Biochemist: The target is a YdhG-like domain-containing protein from Paraglaciecola.

Target sequence: MDIQNSEIRQVFDNCQPKTKQALLTIRQWIFEIAKSTEQIGQIAECLKWGEPSYVTASPKSGTTLRLSQLKSNPEEFGLFVHCQTSLIEEFRQVYADFQYDKNRGVIFDSSKPLQTDAIKQFIFLALTYHCRKTE

Starting minibinder: QSAAELRERIREIRRSMRRVRRLVRRLRRRGRAGRGRLLRRMERYFMAQLEFELARLEALLAAASQ

This is the structural model for those sequences.
Amino acid sequence: MDIQNSEIRQVFDNCQPKTKQALLTIRQWIFEIAKSTEQIGQIAECLKWGEPSYVTASPKSGTTLRLSQLKSNPEEFGLFVHCQTSLIEEFRQVYADFQYDKNRGVIFDSSKPLQTDAIKQFIFLALTYHCRKTE
Amino acid sequence: QSAAELRERIREIRRSMRRVRRLVRRLRRRGRAGRGRLLRRMERYFMAQLEFELARLEALLAAASQ
């Protein structure tokens, strides 16, 4: 999926090369998972606080998912959700050894192989957060 | 790919399969979705990929140990 918004493209372009590659791969997985799952609404890509953000609509199936290179270490990146969701709490109980940012995010190292299965599971949980609760 | 490397990849795949099942089980206990057609879809989605790769790796390991 091409990035049509030049401001969003520039946010990715400003990341360190390995972090950019990781975040674009994760972005591709966000769109692939939404396409393959009929319960997930359309993905709207926008900037929230300068960070690429993925919002579901028609239906609003999930919570907003944000991607960000960490300011403190550009070889680190995170996947972030609203801190009032239970998503981090639930995910941490299965993936206890990952690095977490309180109840709002999970942090990974772009210099290491992507945690593909875990990240895809996190994406699925975020994009289905509301419809999982009502099904 | 050495037999040792194949065995380690197989262990990683089996660990991932256990994590998918644990995640689904914990989400069911949250209660509201009780039934979870969506949770079954999630499980199928992730398990199918892992089961396919496991079968491939086991065949490679069997061939490497000949």
């Amino acid at each position: 999926m091409d990035i049509q918004n030049s401001e969003i493209r520039q946010v990715f372009d400003n990341c360190q090369p390995k972090t950019k590659q990781a975040l674009l791969t994760i972005r591709q997985w966000i769109f692939e998972i939404a396409k393959s799952t009929e319960q997930i609404g359309q993905i709207a890509e926008c900037l929230k606080w300068g960070e690429p953000s993925y919002v579901t609509a028609s239906p609003k199936s999930g919570t907003t998912l944000r991607l960000s290179q960490l300011k403190s270490n550009p070889e680190e990146f995170g996947l972030f959700v609203h801190c009032q969701t239970s998503l981090i709490e639930e995910f941490r109980q299965v993936y206890a050894d990952f690095q977490y940012d309180k109840n709002r995010g999970v942090i990974f190292d772009s210099s290491k192989p992507l945690q593909t299965d875990a990240i895809k599971q996190f994406i699925f949980l975020a994009l289905t957060y509301h419809c999982r609760k009502t099904e | 790919q050495s037999a040792a490397e194949l065995r380690e990849r197989i262990r990683e795949i089996r660990r991932s399969m256990r994590r998918v099942r644990r995640l689904v089980r914990r989400l069911r206990r949250r209660g509201r979705a009780g039934r979870g057609r969506l949770l079954r879809r999630m499980e199928r989605y992730f398990m199918a990929q892992l089961e396919f790769e496991l079968a491939r790796l086991e065949a490679l390991l069997a061939a490497a140990s000949q």

Structural biologist: The structures and effects we discuss all come from computation, not experiment.

Biochemist: What does Ser16Arg/Arg30Tyr/Arg41Gln/Phe46Gln do to the binder?

Structural biologist: In the starting design, our reference, Ser16 hydrogen-bonds to target Asp117, Arg30 and Arg41 form salt bridges with target Glu90 and Glu38, and Phe46 rests on target Lys120, Gln121 and Phe124. Computed binding goes down. The binder sits differently, and of the new residues only Gln41 holds a contact, with target Glu38. No single substitution can be blamed.

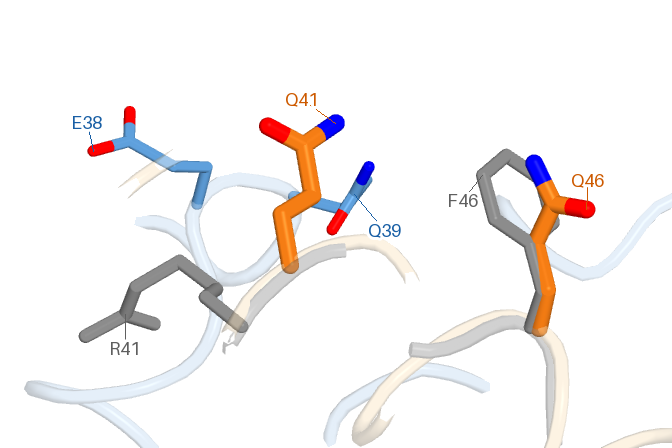
Arg41Gln/Phe46Gln near target Glu38 and Gln39, with the old binder overlaid on the new pose, old side chains gray, new ones orange and target residues blue. In every panel, a dashed line is a polar contact in that particular model; only those that persist from model to model count as bonds in the text.

Biochemist: And Arg30Gly alone?

Structural biologist: This removes the loop's salt bridge to target Glu90. It is predicted to be harmless, and the reference stays. Gly30 makes no lasting contact, and binder Arg26 loses its hydrogen bond to target Gln93, so both interactions seem dispensable.

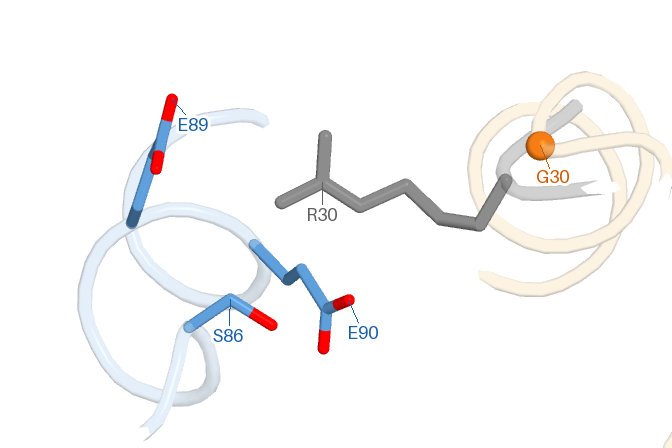
Arg30Gly beside target Ser86, Glu89 and Glu90.

Biochemist: What about Arg22Met/Leu27Tyr/Arg32Trp/Arg37His?

Structural biologist: The original residues meet target Val94, Glu90, Lys133 and Glu38, respectively, the last through a salt bridge. The predicted loss is large. The mutant cannot be placed reliably, so contacts offer no explanation.

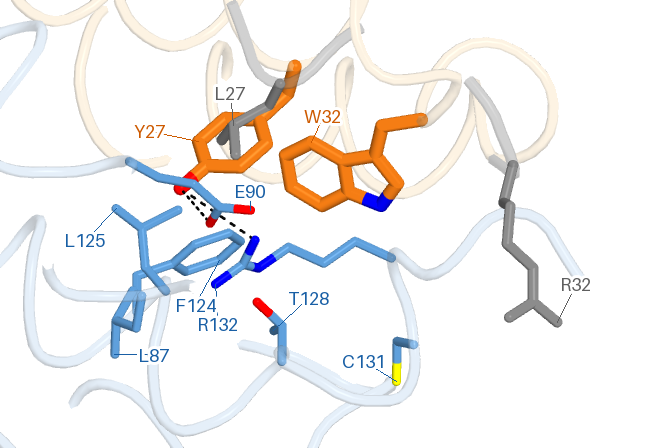
Leu27Tyr/Arg32Trp with target residues including Glu90, Leu125 and Arg132.

Biochemist: How does Leu23Phe/Leu27Phe/Arg30Tyr/Leu38Lys fare?

Structural biologist: Leu23 lies against target Val94 and Leu125, Leu27 and Arg30 meet target Glu90, and Leu38 nestles among target Gln39, Phe124, Thr128, Cys131 and Arg132. The mutant is expected to reduce affinity sharply. Its placement is uncertain, though a lysine may be costly in that partly nonpolar site.

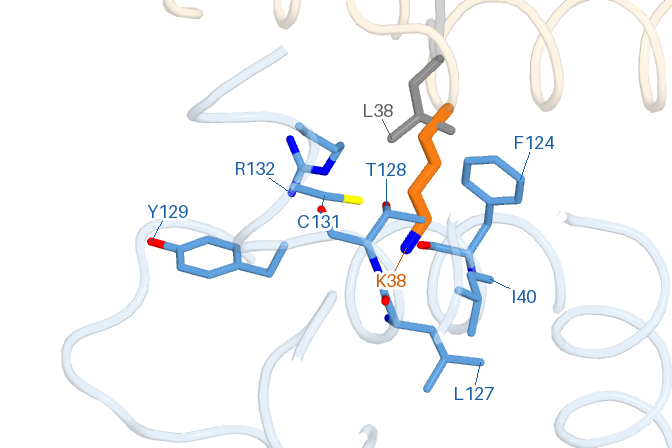
Leu38Lys overlaid on the earlier pose, near target Phe124, Thr128 and Cys131.

Biochemist: And Leu23Trp/Arg26Gln/Leu38Ile/Tyr45Leu?

Structural biologist: Besides Leu23 and Leu38, this replaces Arg26, hydrogen-bonded to target Gln93, and Tyr45, which touches target Ile33. Computed binding falls steeply. No dependable arrangement emerges, leaving the cause open.

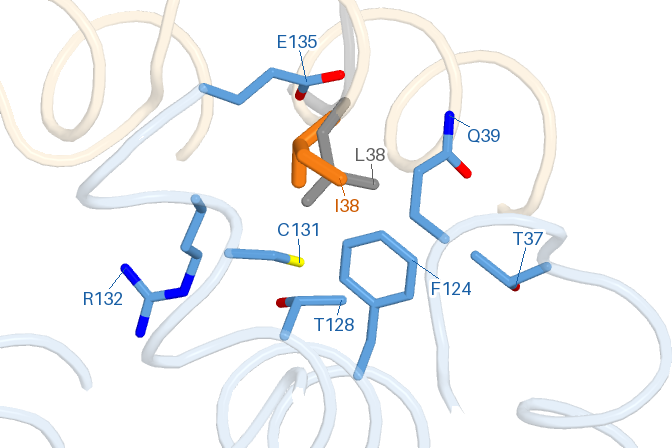
Leu38Ile among target Gln39, Phe124, Thr128 and Arg132.

Biochemist: What happens with Leu38Thr?

Structural biologist: That leucine, early in the second helix, spans from target Gln39 and Phe124 to Arg132. The predicted gain is large, and this mutant becomes the reference. Thr38 stays against target Thr128 and Arg132 and hydrogen-bonds to target Glu135 through both side chain and backbone, while binder Leu27 reaches target Leu125. A compact residue with a hydroxyl probably helps engage the end of the target chain.

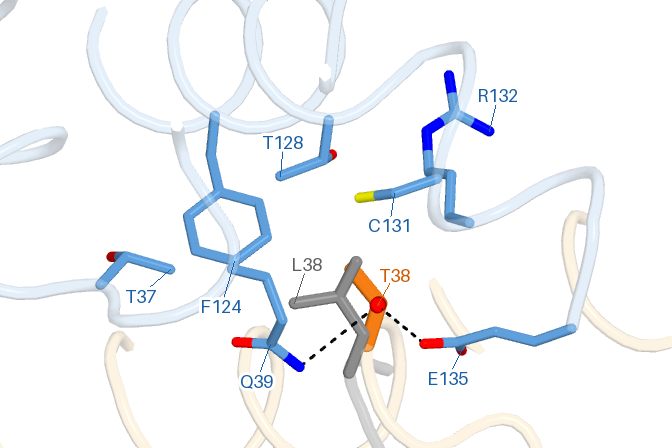
Leu38Thr with target Thr128, Arg132 and Glu135.

Biochemist: With Thr38 in place, what does Arg26Ile/Arg32Pro/Leu39Ile/Phe46Met do?

Structural biologist: Arg26 contacts target Gln93, Arg32 and Leu39 graze target Glu135, and Phe46 covers target Lys120, Gln121 and Phe124. The combination is predicted to be harmful. The new residues keep similar partners, but binder Met42 loses target Gln121 and Leu125, so looser packing there may be responsible.

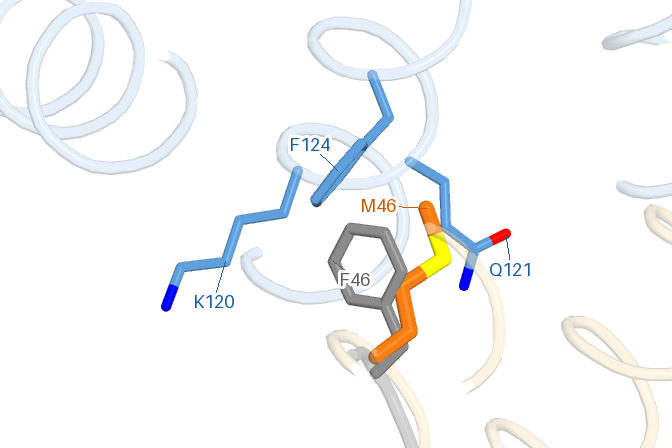
Phe46Met beside target Lys120, Gln121 and Phe124.

Biochemist: And Arg19Ala/Arg41Glu/Met42Glu/Tyr45Val?

Structural biologist: Arg19 lies on target Val94 and Tyr95, Arg41 pairs with target Glu38, Met42 covers target Gln121, Phe124 and Leu125, and Tyr45 meets target Ile33. Computed binding drops greatly, and the binder has no trustworthy position. Plausibly, Glu41 repels target Glu38 while Glu42 puts charge on a hydrophobic patch.

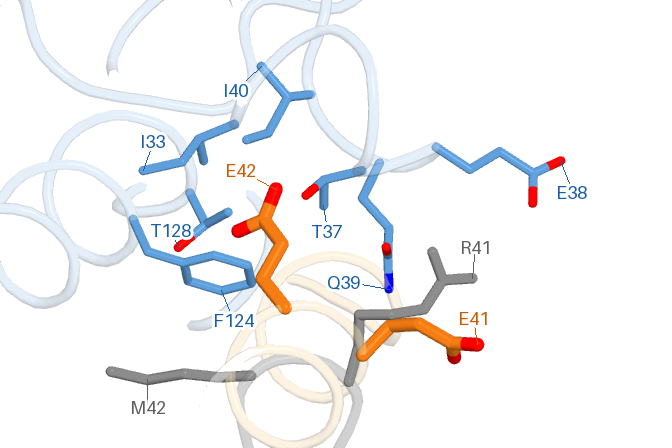
Arg41Glu/Met42Glu overlaid on the earlier pose, near target Glu38, Gln39 and Phe124.

Biochemist: What about Leu50Arg?

Structural biologist: Leu50 only brushes target Asp117. The substitution is expected to reduce affinity. Arg50 forms a salt bridge with that aspartate, while binder Arg41 trades its bridge to target Glu38 for a hydrogen bond to the backbone of target Ser36. These contacts don't clearly explain the loss.

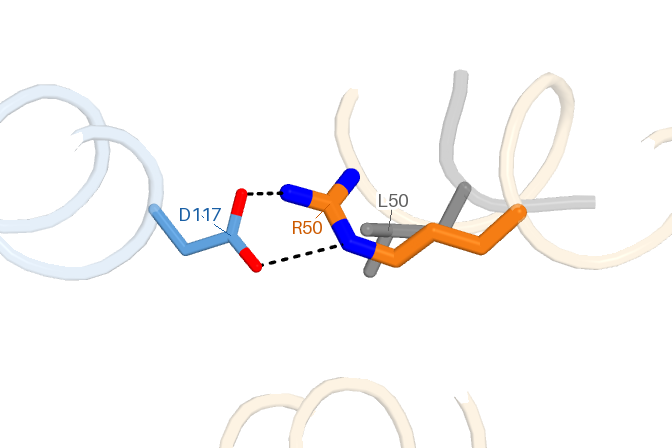
Leu50Arg beside target Asp117.

Biochemist: How about Glu8Ala/Ser16Ala/Arg19Ala/Met42Phe?

Structural biologist: Glu8 has no stable partner, Ser16 hydrogen-bonds to target Asp117, Arg19 touches target Val94 and Tyr95, and Met42 sits on target Gln121, Phe124 and Leu125. Computed binding goes up, making this the reference. Phe42 keeps methionine's partners, Ala16 and Ala19 touch target Asp117 and Tyr95, and binder Arg9 gains a salt bridge to target Asp117. The rigid aromatic ring may fill the hydrophobic patch better, but no mutant isolates its effect.

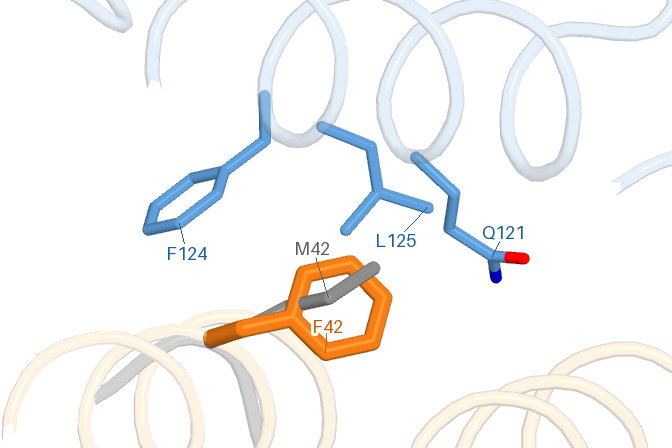
Met42Phe against target Gln121, Phe124 and Leu125.

Biochemist: What does Ala33Pro do on that background?

Structural biologist: Ala33 is a loop residue without a persistent target contact. Computed binding is essentially unchanged, so the reference stands. Pro33 also stays clear, which probably explains the tolerance, although binder Leu39 now meets target Arg132.

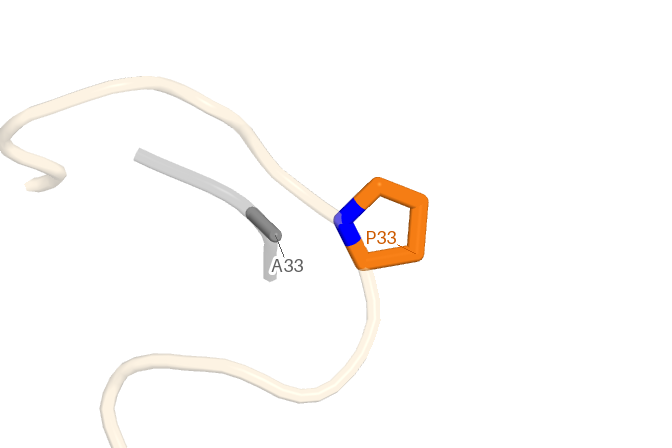
Ala33Pro, with the old binder overlaid on the new pose and no target residue near enough to draw.

Biochemist: And Leu23Phe/Leu27Met/Arg37Phe/Thr38Met?

Structural biologist: Leu23 contacts target Phe91, Val94, Gln121 and Leu125, and Leu27 target Glu90 and Leu125. Arg37 pairs with target Glu38, and both it and Thr38 hydrogen-bond to target Glu135. The set is predicted to be neutral and isn't kept. Phe23 adds target Tyr95, Met27 adds target Arg132, and Met38 spreads to target Gln39 and Phe124. The backbone bonds to target Glu135 survive, and broader packing may offset the lost salt bridge and hydroxyl.

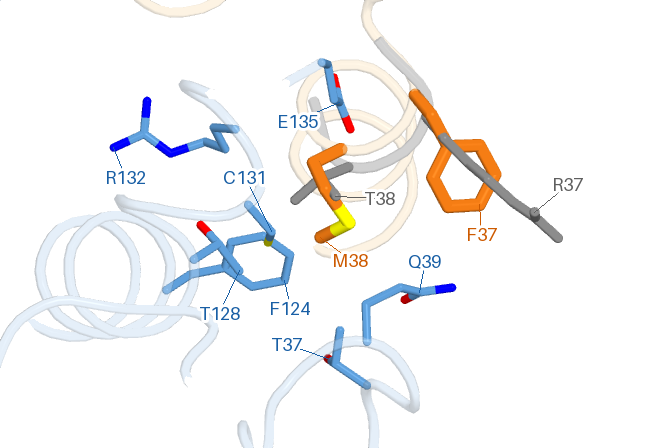
Arg37Phe/Thr38Met near target Gln39, Phe124, Arg132 and Glu135.

Biochemist: What of Arg22Leu/Thr38Val/Leu39Ile/Phe42Val?

Structural biologist: Arg22 leans on target Val94, Thr38 bonds to target Glu135, which Leu39 skims, and Phe42 covers target Gln121, Phe124 and Leu125. There is a large predicted loss. Val38 keeps the backbone bond but lacks the hydroxyl, and Val42 reaches only target Phe124. Binder Val20, Leu23 and Leu27 also lose contacts, suggesting the valines are too small to support the surrounding interface.

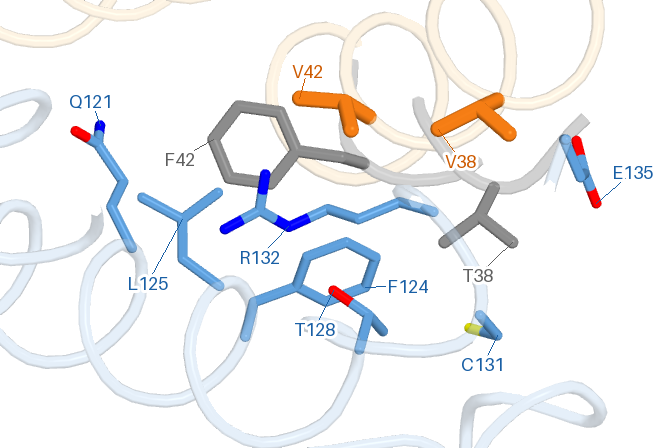
Thr38Val/Phe42Val with target Phe124, Leu125, Arg132 and Glu135.

Biochemist: And Leu23Met/Arg29Leu/Leu39Arg/Arg41Glu?

Structural biologist: Leu23 occupies the patch around target Phe91, and Leu39 is peripheral. Arg29 and Arg41 hydrogen-bond to the target backbone at Lys133 and Ser36, with Arg41 also lying along target Gln39 and Phe124. This is predicted to be very harmful. Met23 stays in place, but Leu29 and Arg39 hold no contacts and Glu41 hardly reaches the target. The lost hydrogen bonds and a negative charge near target Glu38 may both contribute.

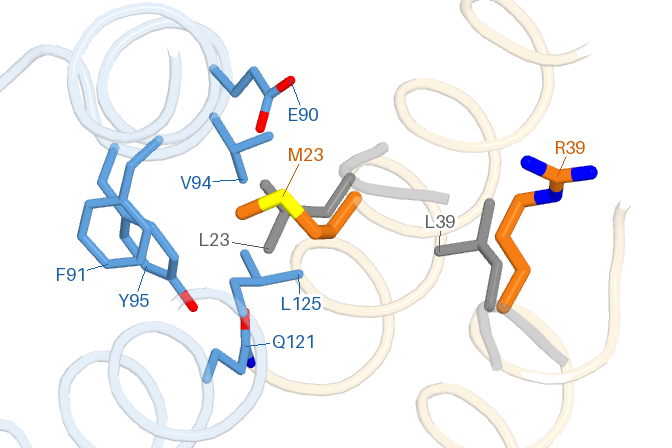
Leu23Met/Leu39Arg with target Phe91, Val94, Tyr95 and Leu125.

Biochemist: What does Glu12Lys/Arg22Leu/Arg29Leu/Phe42Asp do?

Structural biologist: Glu12 grazes target Asp117, the arginines meet target Val94 and Lys133, and Phe42 covers the patch around target Phe124. Computed binding goes far down, with no reliable placement. Burying aspartate against nonpolar side chains is a likely cost, though the other substitutions may matter too.

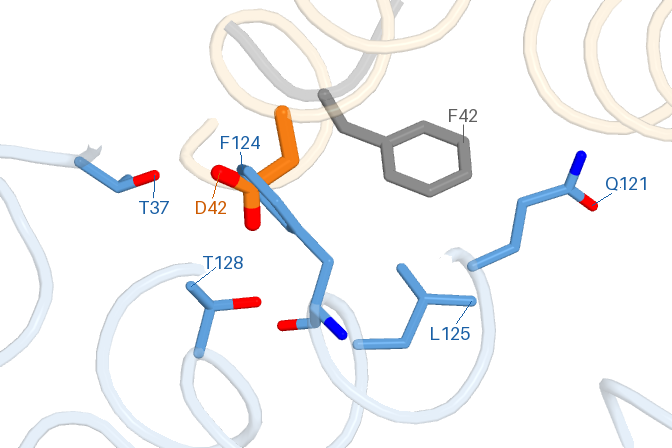
Phe42Asp overlaid on the earlier pose, near target Gln121, Phe124 and Leu125.

Biochemist: And Thr38Asn?

Structural biologist: Thr38 touches target Thr128, Cys131 and Arg132 and hydrogen-bonds to target Glu135. Asparagine is expected to reduce affinity greatly. It makes no sustained contact, the binder shifts, and its Val20, Leu23 and Leu27 lose target Gln121, Phe91 and Glu90, respectively. Polarity alone seems insufficient here, and shape and nonpolar packing probably matter as well.

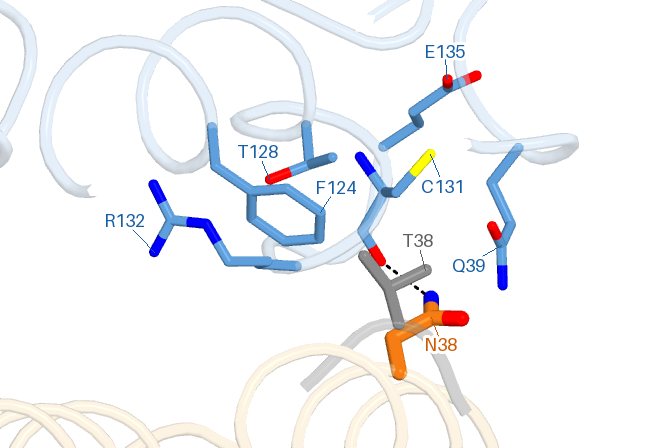
Thr38Asn with target Thr128, Cys131, Arg132 and Glu135.

Biochemist: Which design comes out best overall?

Structural biologist: The one carrying Glu8Ala/Ser16Ala/Arg19Ala/Leu38Thr/Met42Phe, a large predicted gain over the start.

Its sequence: QSAAELRARIREIRRAMRAVRRLVRRLRRRGRAGRGRTLRRFERYFMAQLEFELARLEALLAAASQ

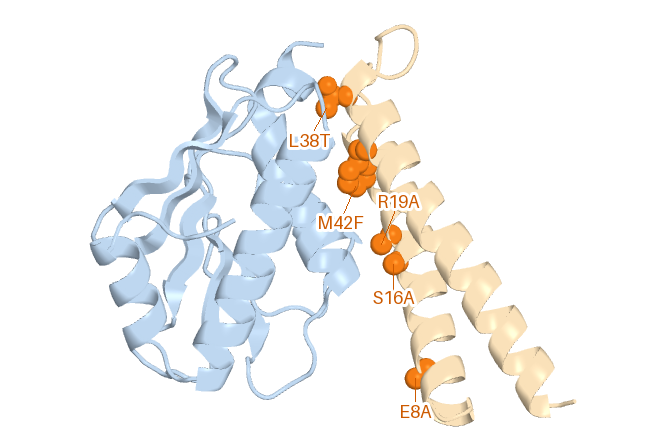
The whole final complex, with the target pale blue, the binder pale orange and side chains that differ from the start as orange spheres.

Biochemist: So what does this target want from a binder?

Structural biologist: The predictions favor a hydrophobic center with hydrogen bonds at its edge. On the binder's second helix, Phe42, Tyr45 and Phe46 gather around target Phe124. On the first, Leu23 meets target Phe91 and Val94 and joins Leu27 on target Leu125. The clearest single preference is threonine at binder position 38, which combines packing with hydrogen bonds to target Glu135. Methionine is tolerated there alongside other substitutions, whereas asparagine is strongly disfavored. Arginine is worth keeping at binder position 41, near target Ser36 and Glu38, while loop positions 30 and 33 each accept a substitution.

The predictions argue against acidic residues at binder positions 41 and 42 and a small side chain at 42, although that evidence comes from combined substitutions. They also give little reason to chase peripheral salt bridges: removing the one at binder position 30 leaves computed binding about level, and the arginine that adds one at position 50 lowers it.